# Substitutions in a minibinder against a GAF domain-containing protein

The target was a GAF domain-containing protein from Enterobacteriaceae.

Target sequence: MKRETWNVPHQAQGVTFASIYRRKKAMLTLGQAALEDAWEYMAPRECALLILDETACILSRNGDPQTLQQLSVLGFNDGTYCAEGIIGTCALSLAAISGQAVKTMADQHFKQALWNWAFCATPLFDSKGRLTGTIALACPVEQTTAADLPLTLAIAREVGTFTADGQFAR

Starting binder sequence: MTKEEALKLLKESIESFKKNMEKVNKTFIEMGVDLDDEKDAKGVKDTYSIAGYQDGKNLVAIVEQYIEDQEAAQ

Folding the sequences together gives this model.
């Protein structure tokens, strides 16, 4: 994998995406409500909010239409696989791998195509403590703030999360 | 639900909110939030606004369920 090359990531589509979506319906019901509430109550800004499954597949997106369009140009759409082996080092997969809230930005990303971006992500766990997905915030790197990671944690509270140290969020 | 159960749930929810906000506040410190930076301050405001809305909605839901249960019992 080279830092300077970028190919649009693989995307689950059609029946494959519908199957993943259906299997994750419980998490999505809570997560989509949390994203809608967050977007309604945030001050206007250039950011997107994402829900991913346990394999870092994007299931749902919300937020600023222009930011969502920019993500679409990168190929970050519903069904896109954001695993480290596909897009390189990024919070979108590292949160699930580490079991902790993670922020990556600019040249912390392996791929240069992501150097204009910041990502904050936190893993989601079900009531049995199993990883079920990820809540994330994405924005242009010049728009990220030190508050973005704790903001992401606050948004995820309605879905319920564990940290890597085993603490329950709720 | 009974009145005693509703009051217990309200108390437990308030304690849960306090505990969960400790984690968020700790993360503000770890990330080096600077309230003199306008973007950081707006982000902190948004975080508490979202958390306050979530917490308020959950408390209201407990009260509404109690009221509904009392009306159904009438």
């Amino acid at each position: 994998m080279k830092r300077e090359t970028w190919n649009v990531p693989h995307q689950a589509q059609g029946v494959t995406f519908a199957s993943i979506y259906r299997r994750k319906k419980a998490m999505l019901t809570l997560g989509q409500a949390a994203l809608e509430d967050a977007w309604e109550y945030m001050a206007p800004r250039e950011c997107a909010l994402l829900i991913l499954d346990e394999t870092a597949c994007i299931l749902s997106r919300n937020g600023d239409p222009q930011t969502l369009q920019q993500l679409s140009v990168l190929g970050f759409n519903d069904g896109t696989y954001c695993a480290e082996g596909i897009i390189g080092t990024c919070a979108l997969s590292l949160a699930a791998i580490s079991g902790q809230a993670v922020k990556t930005m600019a040249d912390q990303h392996f791929k240069q195509a992501l150097w204009n971006w910041a990502f904050c992500a936190t893993p989601l766990f079900d009531s049995k403590g199993r990883l079920t997905g990820t809540i994330a915030l994405a924005c242009p790197v010049e728009q990220t703030t030190a508050a973005d990671l704790p903001l992401t944690l606050a948004i995820a509270r309605e879905v319920g999360t564990f940290t890597a140290d085993g603490q329950f969020a709720r | 639900m009974t009145k005693e159960e509703a009051l217990k749930l309200l108390k437990e929810s308030i304690e849960s909110f306090k505990k969960n906000m400790e984690k968020v506040n700790k993360t503000f410190i770890e990330m080096g939030v600077d309230l003199d930076d306008e973007k950081d301050a707006k982000g902190v405001k948004d975080t508490y606004s979202i958390a306050g809305y979530q917490d308020g909605k959950n408390l209201v839901a407990i009260v509404e369920q109690y009221i509904e249960d009392q009306e159904a019992a009438q």

All structures and effects on binding were computed rather than measured.

## Trial 1: N20S/F28W

The double substitution N20S/F28W ranked far worse than the starting sequence. On the binder's first helix, N20 had rested against target R157, and F28 against target A147 and P150. The variant could not be placed reliably. Serine may have been too short or tryptophan too bulky, but neither was tested alone.

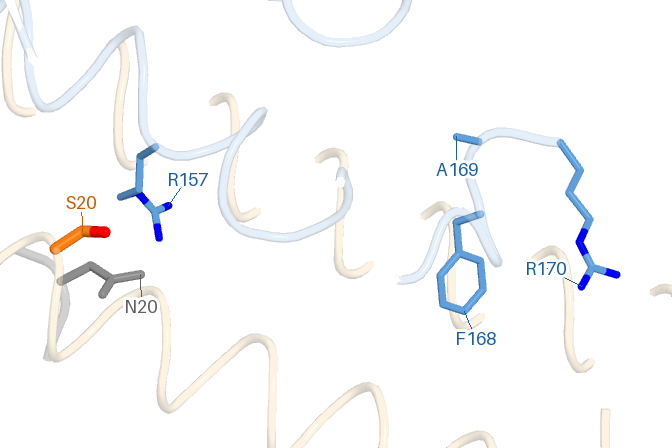
N20S beside target R157, F168 and R170, with the old side chain gray, the new one orange and target residues blue. Throughout, dashed lines are the polar contacts of just the one model drawn; the text counts only contacts that most of the models share.

## Trial 2: K39F

K39F, on the second helix, sharply decreased predicted affinity. The lysine had hydrogen-bonded to the backbone of target E142 and leaned on target T145. Phenylalanine cannot donate that bond, which may partly explain why no dependable binding mode emerged.

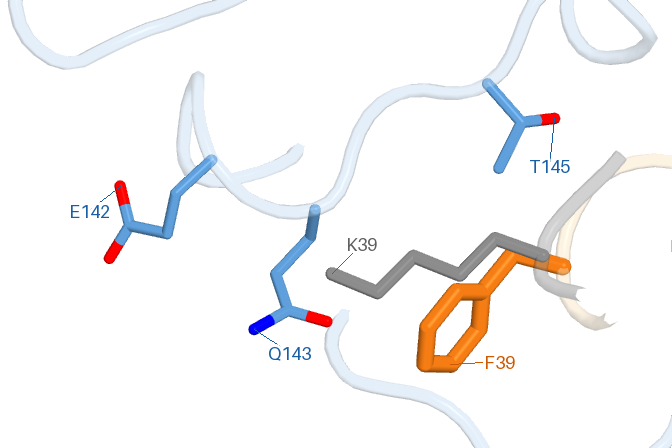
K39F with target E142, Q143 and T145.

## Trial 3: K23S/Y53I

Predicted affinity was essentially unchanged by K23S/Y53I, and the parent sequence was kept. Binder position 23 made little contact either way. Y53 had lain against target D37 and Y41; isoleucine retained the Y41 contact, and its backbone hydrogen-bonded to target E158. Binder I50 gained packing while K57 lost its salt bridge to target E158, so gains and losses may have cancelled.

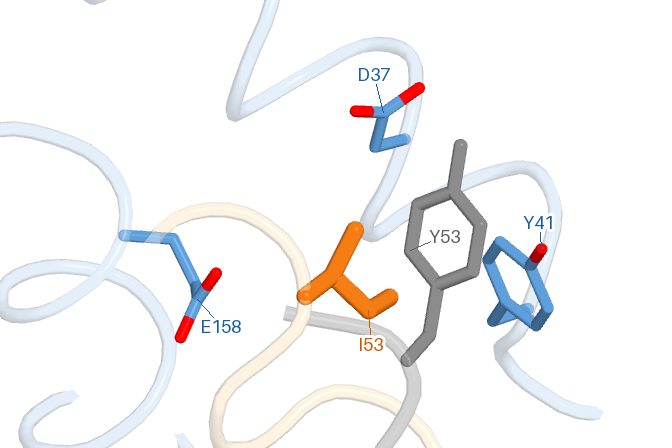
Y53I with target D37, Y41 and E158.

## Trial 4: S13E/M31E

S13E/M31E ranked better and became the parent sequence. S13 had made no lasting contact, whereas E13 formed a salt bridge with target R157. E31 lay against target A146 and L149, as methionine had. The new charge pair is a plausible source of the gain, although the substitutions were not separated.

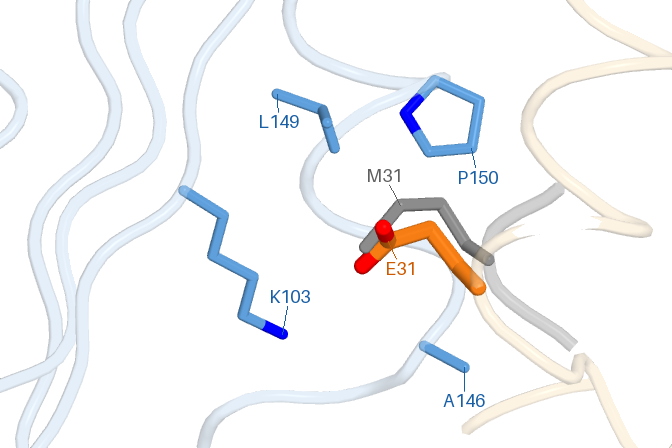
M31E among target K103, A146, L149 and P150.

## Trial 5: G43L

G43L was predicted to weaken binding greatly. The glycine had only grazed target A147, and the leucine variant had no trustworthy placement. The second helix probably passed too close to the target here to accommodate a large side chain.

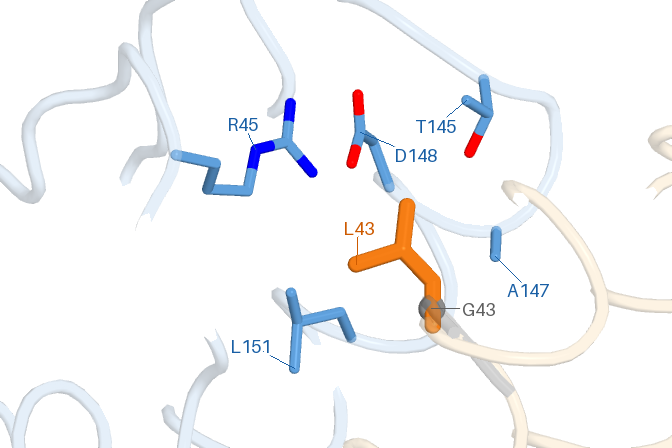
G43L near target T145, A147, D148 and L151.

## Trial 6: Q54Y

Predicted affinity increased with Q54Y, which was carried forward. Glutamine had rested on target E158. Tyrosine kept that contact and also reached target A34, packing against it and hydrogen-bonding to its backbone. A rigid ring with a polar tip seemed well suited to spanning these two helical stretches of the target.

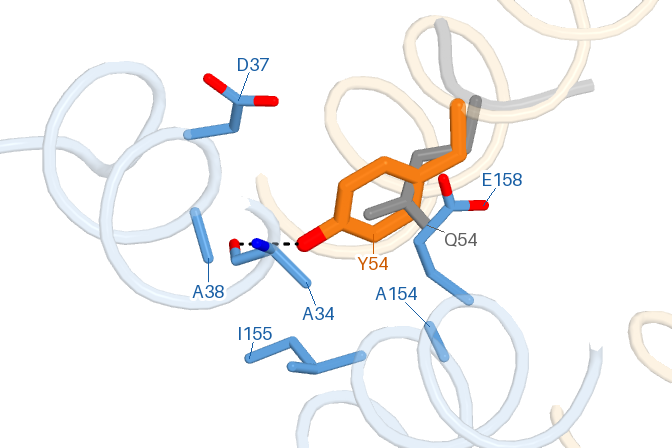
Q54Y among target A34, D37, I155 and E158.

## Trial 7: S16E

S16E ranked far below the new parent sequence. The serine had hydrogen-bonded to target R157; glutamate scarcely met the arginine, and binder E13 lost its salt bridge as well. Despite its complementary charge, the longer side chain apparently disturbed the arrangement around R157.

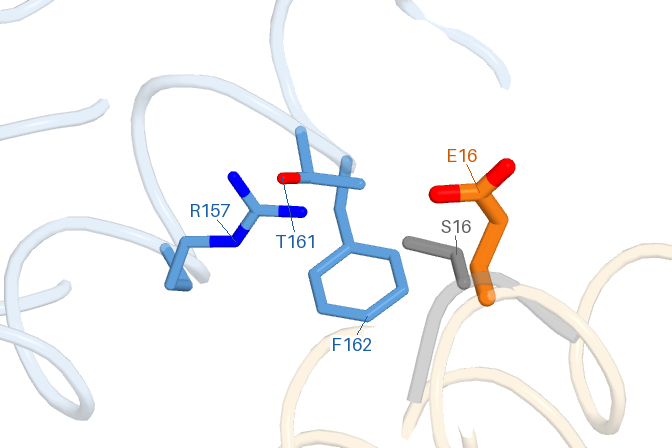
S16E with target R157, T161 and F162.

## Trial 8: K57H

With K57H, predicted affinity decreased steeply. Lysine had formed a salt bridge with target D37, while histidine found no stable partner. Being shorter and mostly uncharged, it presumably lacked both the reach and the attraction to engage that carboxylate.

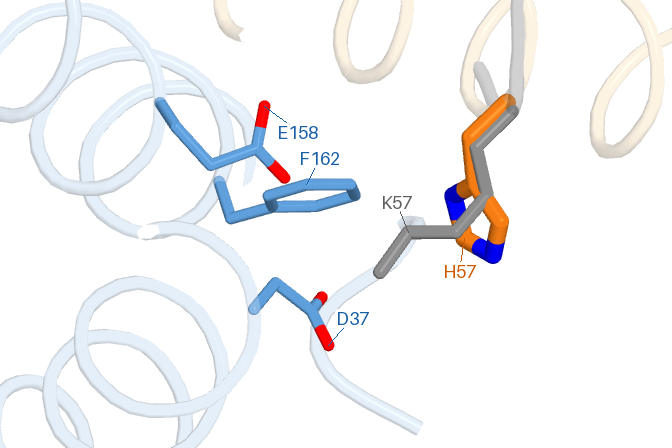
K57H with target D37, E158 and F162.

## Trial 9: E13P/S16E

E13P/S16E ranked much worse. P13 gave up the salt bridge to target R157, and E16 replaced serine's hydrogen bond with a glancing contact. Proline may also have strained the first helix, but S16E alone had already caused a large decline, so proline's share was unclear.

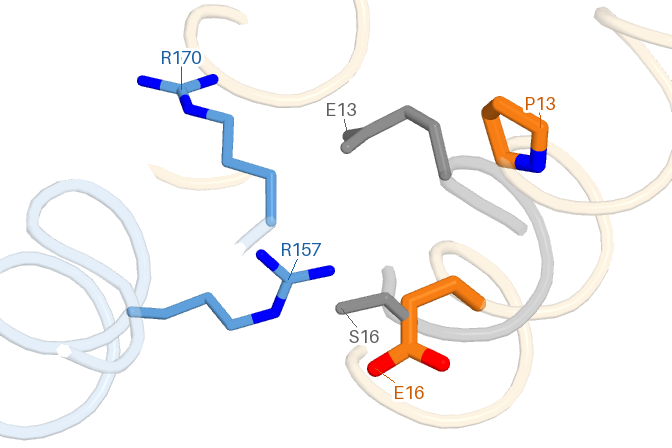
E13P and S16E with target R157 and R170.

## Trial 10: L9M/I62W

The pair L9M/I62W was predicted to weaken binding severely. Both original side chains had touched target F168, one from each binder helix, and the variant gave no reliable complex. Tryptophan may have crowded this junction, though methionine could also have contributed.

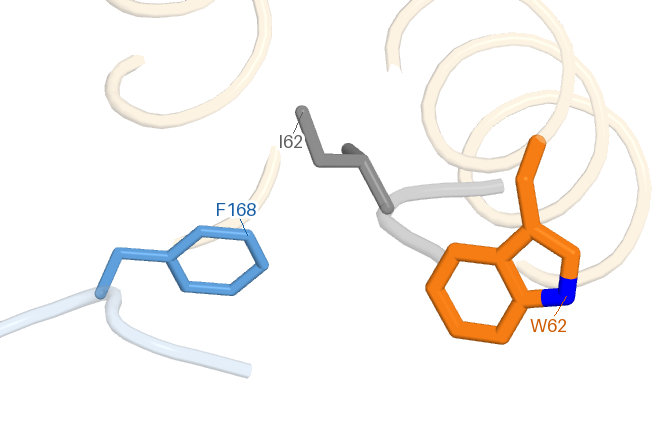
I62W near target F168, with the variant superimposed on the parent sequence's pose.

## Trial 11: F28Y/K39L

A large decrease in predicted affinity followed F28Y/K39L. F28 had sat against target A147 and P150, and K39 against target T145; where the variant would sit was uncertain. A hydroxyl could be costly on that nonpolar patch, and leucine removed a charge, but the two effects could not be told apart.

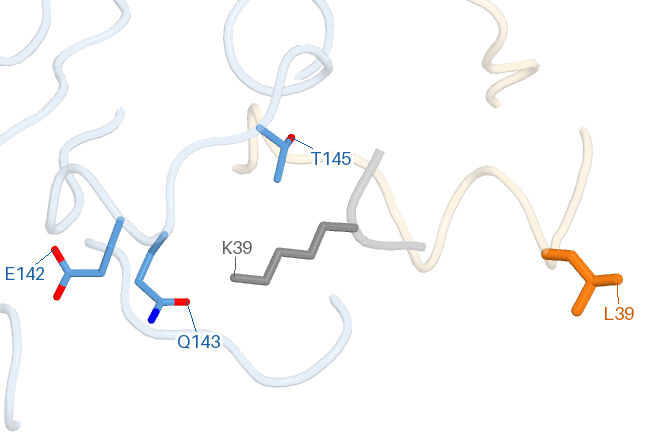
K39L near target E142, Q143 and T145, with the variant overlaid on the parent sequence's pose.

## Trial 12: N20K

N20K ranked far worse. Lysine still lay against target R157, as asparagine had, but the arginine lost its salt bridge with binder E13 and its hydrogen bond with binder S16. A positive charge so close to R157 probably pushed it away from those partners.

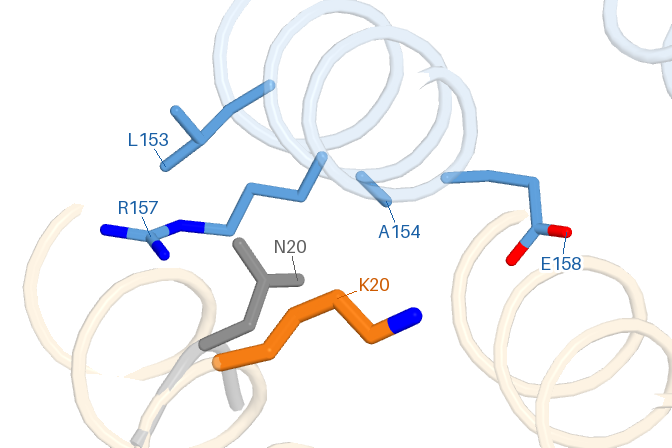
N20K with target L153, A154, R157 and E158.

## Trial 13: Y53N

Y53N decreased predicted affinity. Asparagine touched and hydrogen-bonded to target Y41 but no longer reached target D37, and neighboring binder Y54 lost its hold on target A34. The new hydrogen bond apparently did not make up for the ring's broader packing.

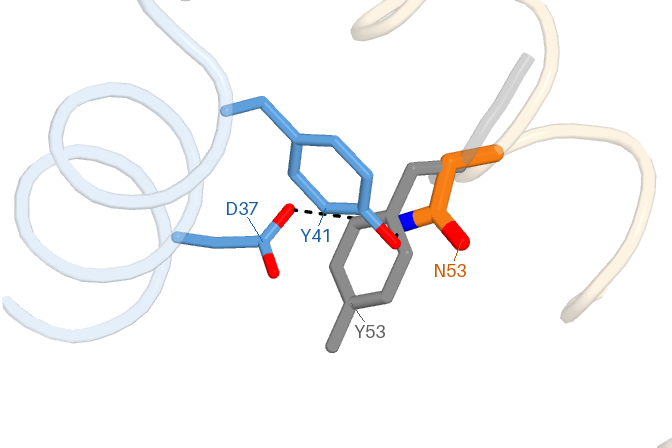
Y53N with target D37 and Y41.

## Trial 14: Y54R

Y54R was predicted to weaken binding greatly. Arginine made salt bridges with target D37 and E158 but gave up tyrosine's packing and backbone hydrogen bond at target A34. Binder N58 also lost its hydrogen bond to target E158. Tyrosine's fit seemed to matter more here than charge pairing.

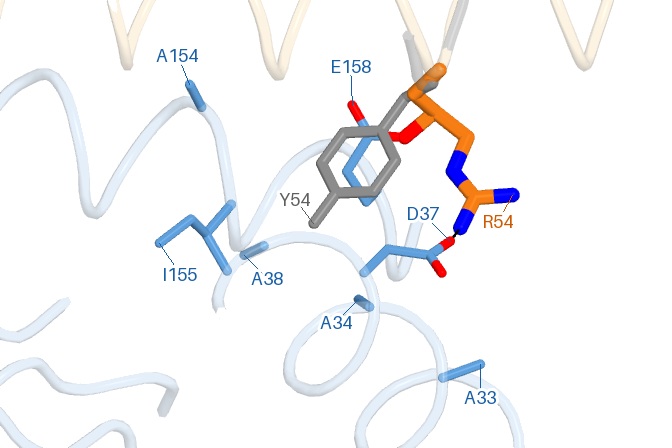
Y54R among target A34, D37, I155 and E158.

## Trial 15: Y53F/Y54R

Together, Y53F/Y54R ranked far worse than the parent sequence. F53 stayed against target Y41 but left D37, while R54 paired with target E158 and again missed A34. Y54R alone had been very costly and could account for this result.

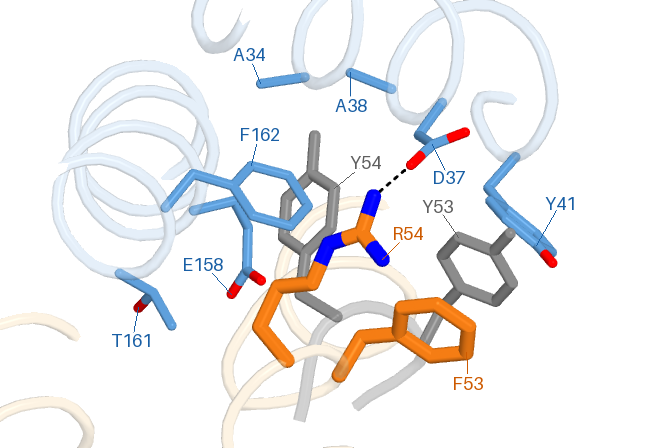
Y53F and Y54R with target A34, D37, Y41 and E158.

## Trial 16: K39Q/Y53F

Predicted affinity decreased with K39Q/Y53F. This time F53 preserved tyrosine's packing against target D37 and Y41, whereas Q39 only brushed target T145, where lysine had rested. That hinted at position 39, although a cost from the missing tyrosine hydroxyl could not be excluded.

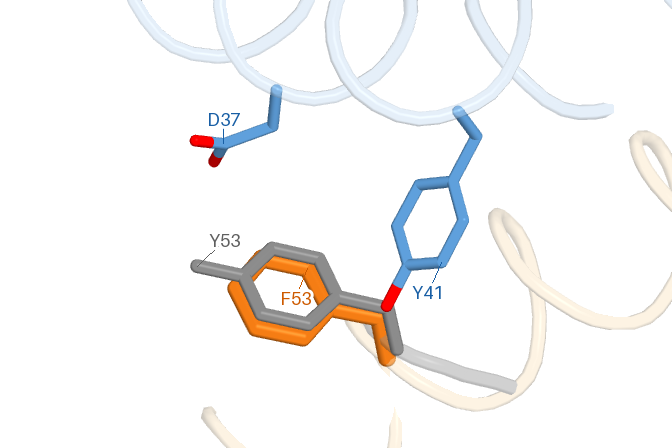
Y53F with target D37 and Y41.

## Trial 17: A41V

A41V was predicted to strengthen binding and was retained. Neither alanine nor valine made persistent contact with the target. Elsewhere, binder N20 gained a hydrogen bond to the backbone of target L153 and binder Y54 met target I155, while binder K23, V24 and K39 lost some packing. The effect was presumably indirect, and the contacts did not explain it.

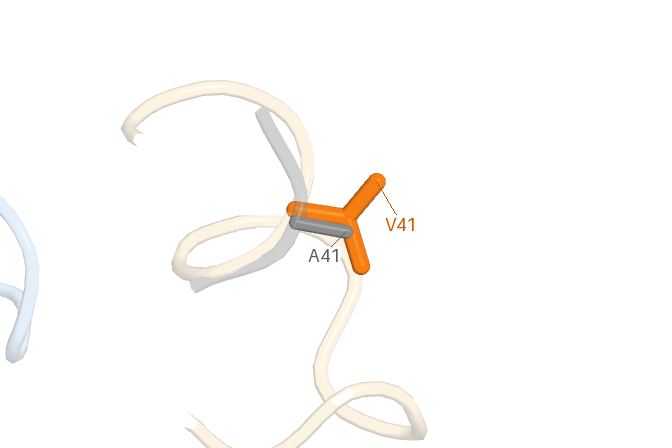
A41V, with no target residue near enough to be drawn.

## The final design and what the predictions favor

The best design carried S13E/M31E/A41V/Q54Y. It ranked far better than the starting sequence, and its interface was predicted with confidence.

Final binder sequence: MTKEEALKLLKEEIESFKKNMEKVNKTFIEEGVDLDDEKDVKGVKDTYSIAGYYDGKNLVAIVEQYIEDQEAAQ

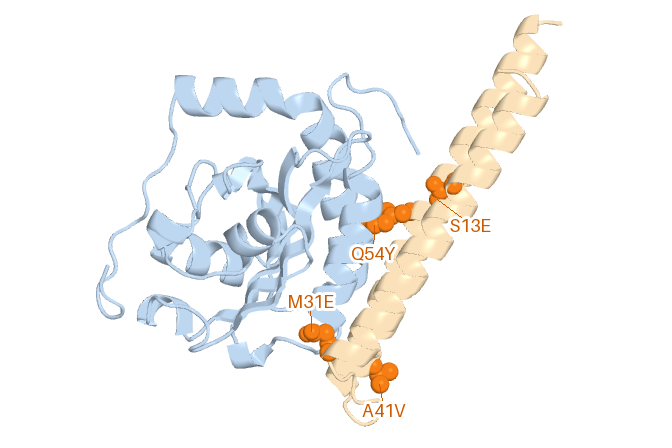
The final complex, with the target pale blue, the binder pale orange and the substituted side chains as orange spheres.

On the binder's first helix, the predictions favor a polar cluster around target R157: glutamate at 13, a small hydrogen-bonding serine at 16 and neutral asparagine at 20. Glutamate at 16 or lysine at 20 disrupted it. Farther along, binder V24, T27, F28 and E31 covered the nonpolar strip formed by target A146, A147, L149, P150 and L153. Phenylalanine remains the safer choice at 28, though larger rings were tried only alongside other substitutions.

On the second helix, they favor glycine at 43, lysine at 39 and a sizeable hydrophobic or aromatic side chain at 53 against target Y41. Binder D40, T47 and I50 also contacted the target but were never varied. Tyrosine is preferred at 54, spanning target A34, I155 and E158, and lysine at 57, paired with target D37. The predictions argue against bulk at 43, phenylalanine at 39, asparagine at 53, histidine at 57 and, despite its salt bridges, arginine at 54.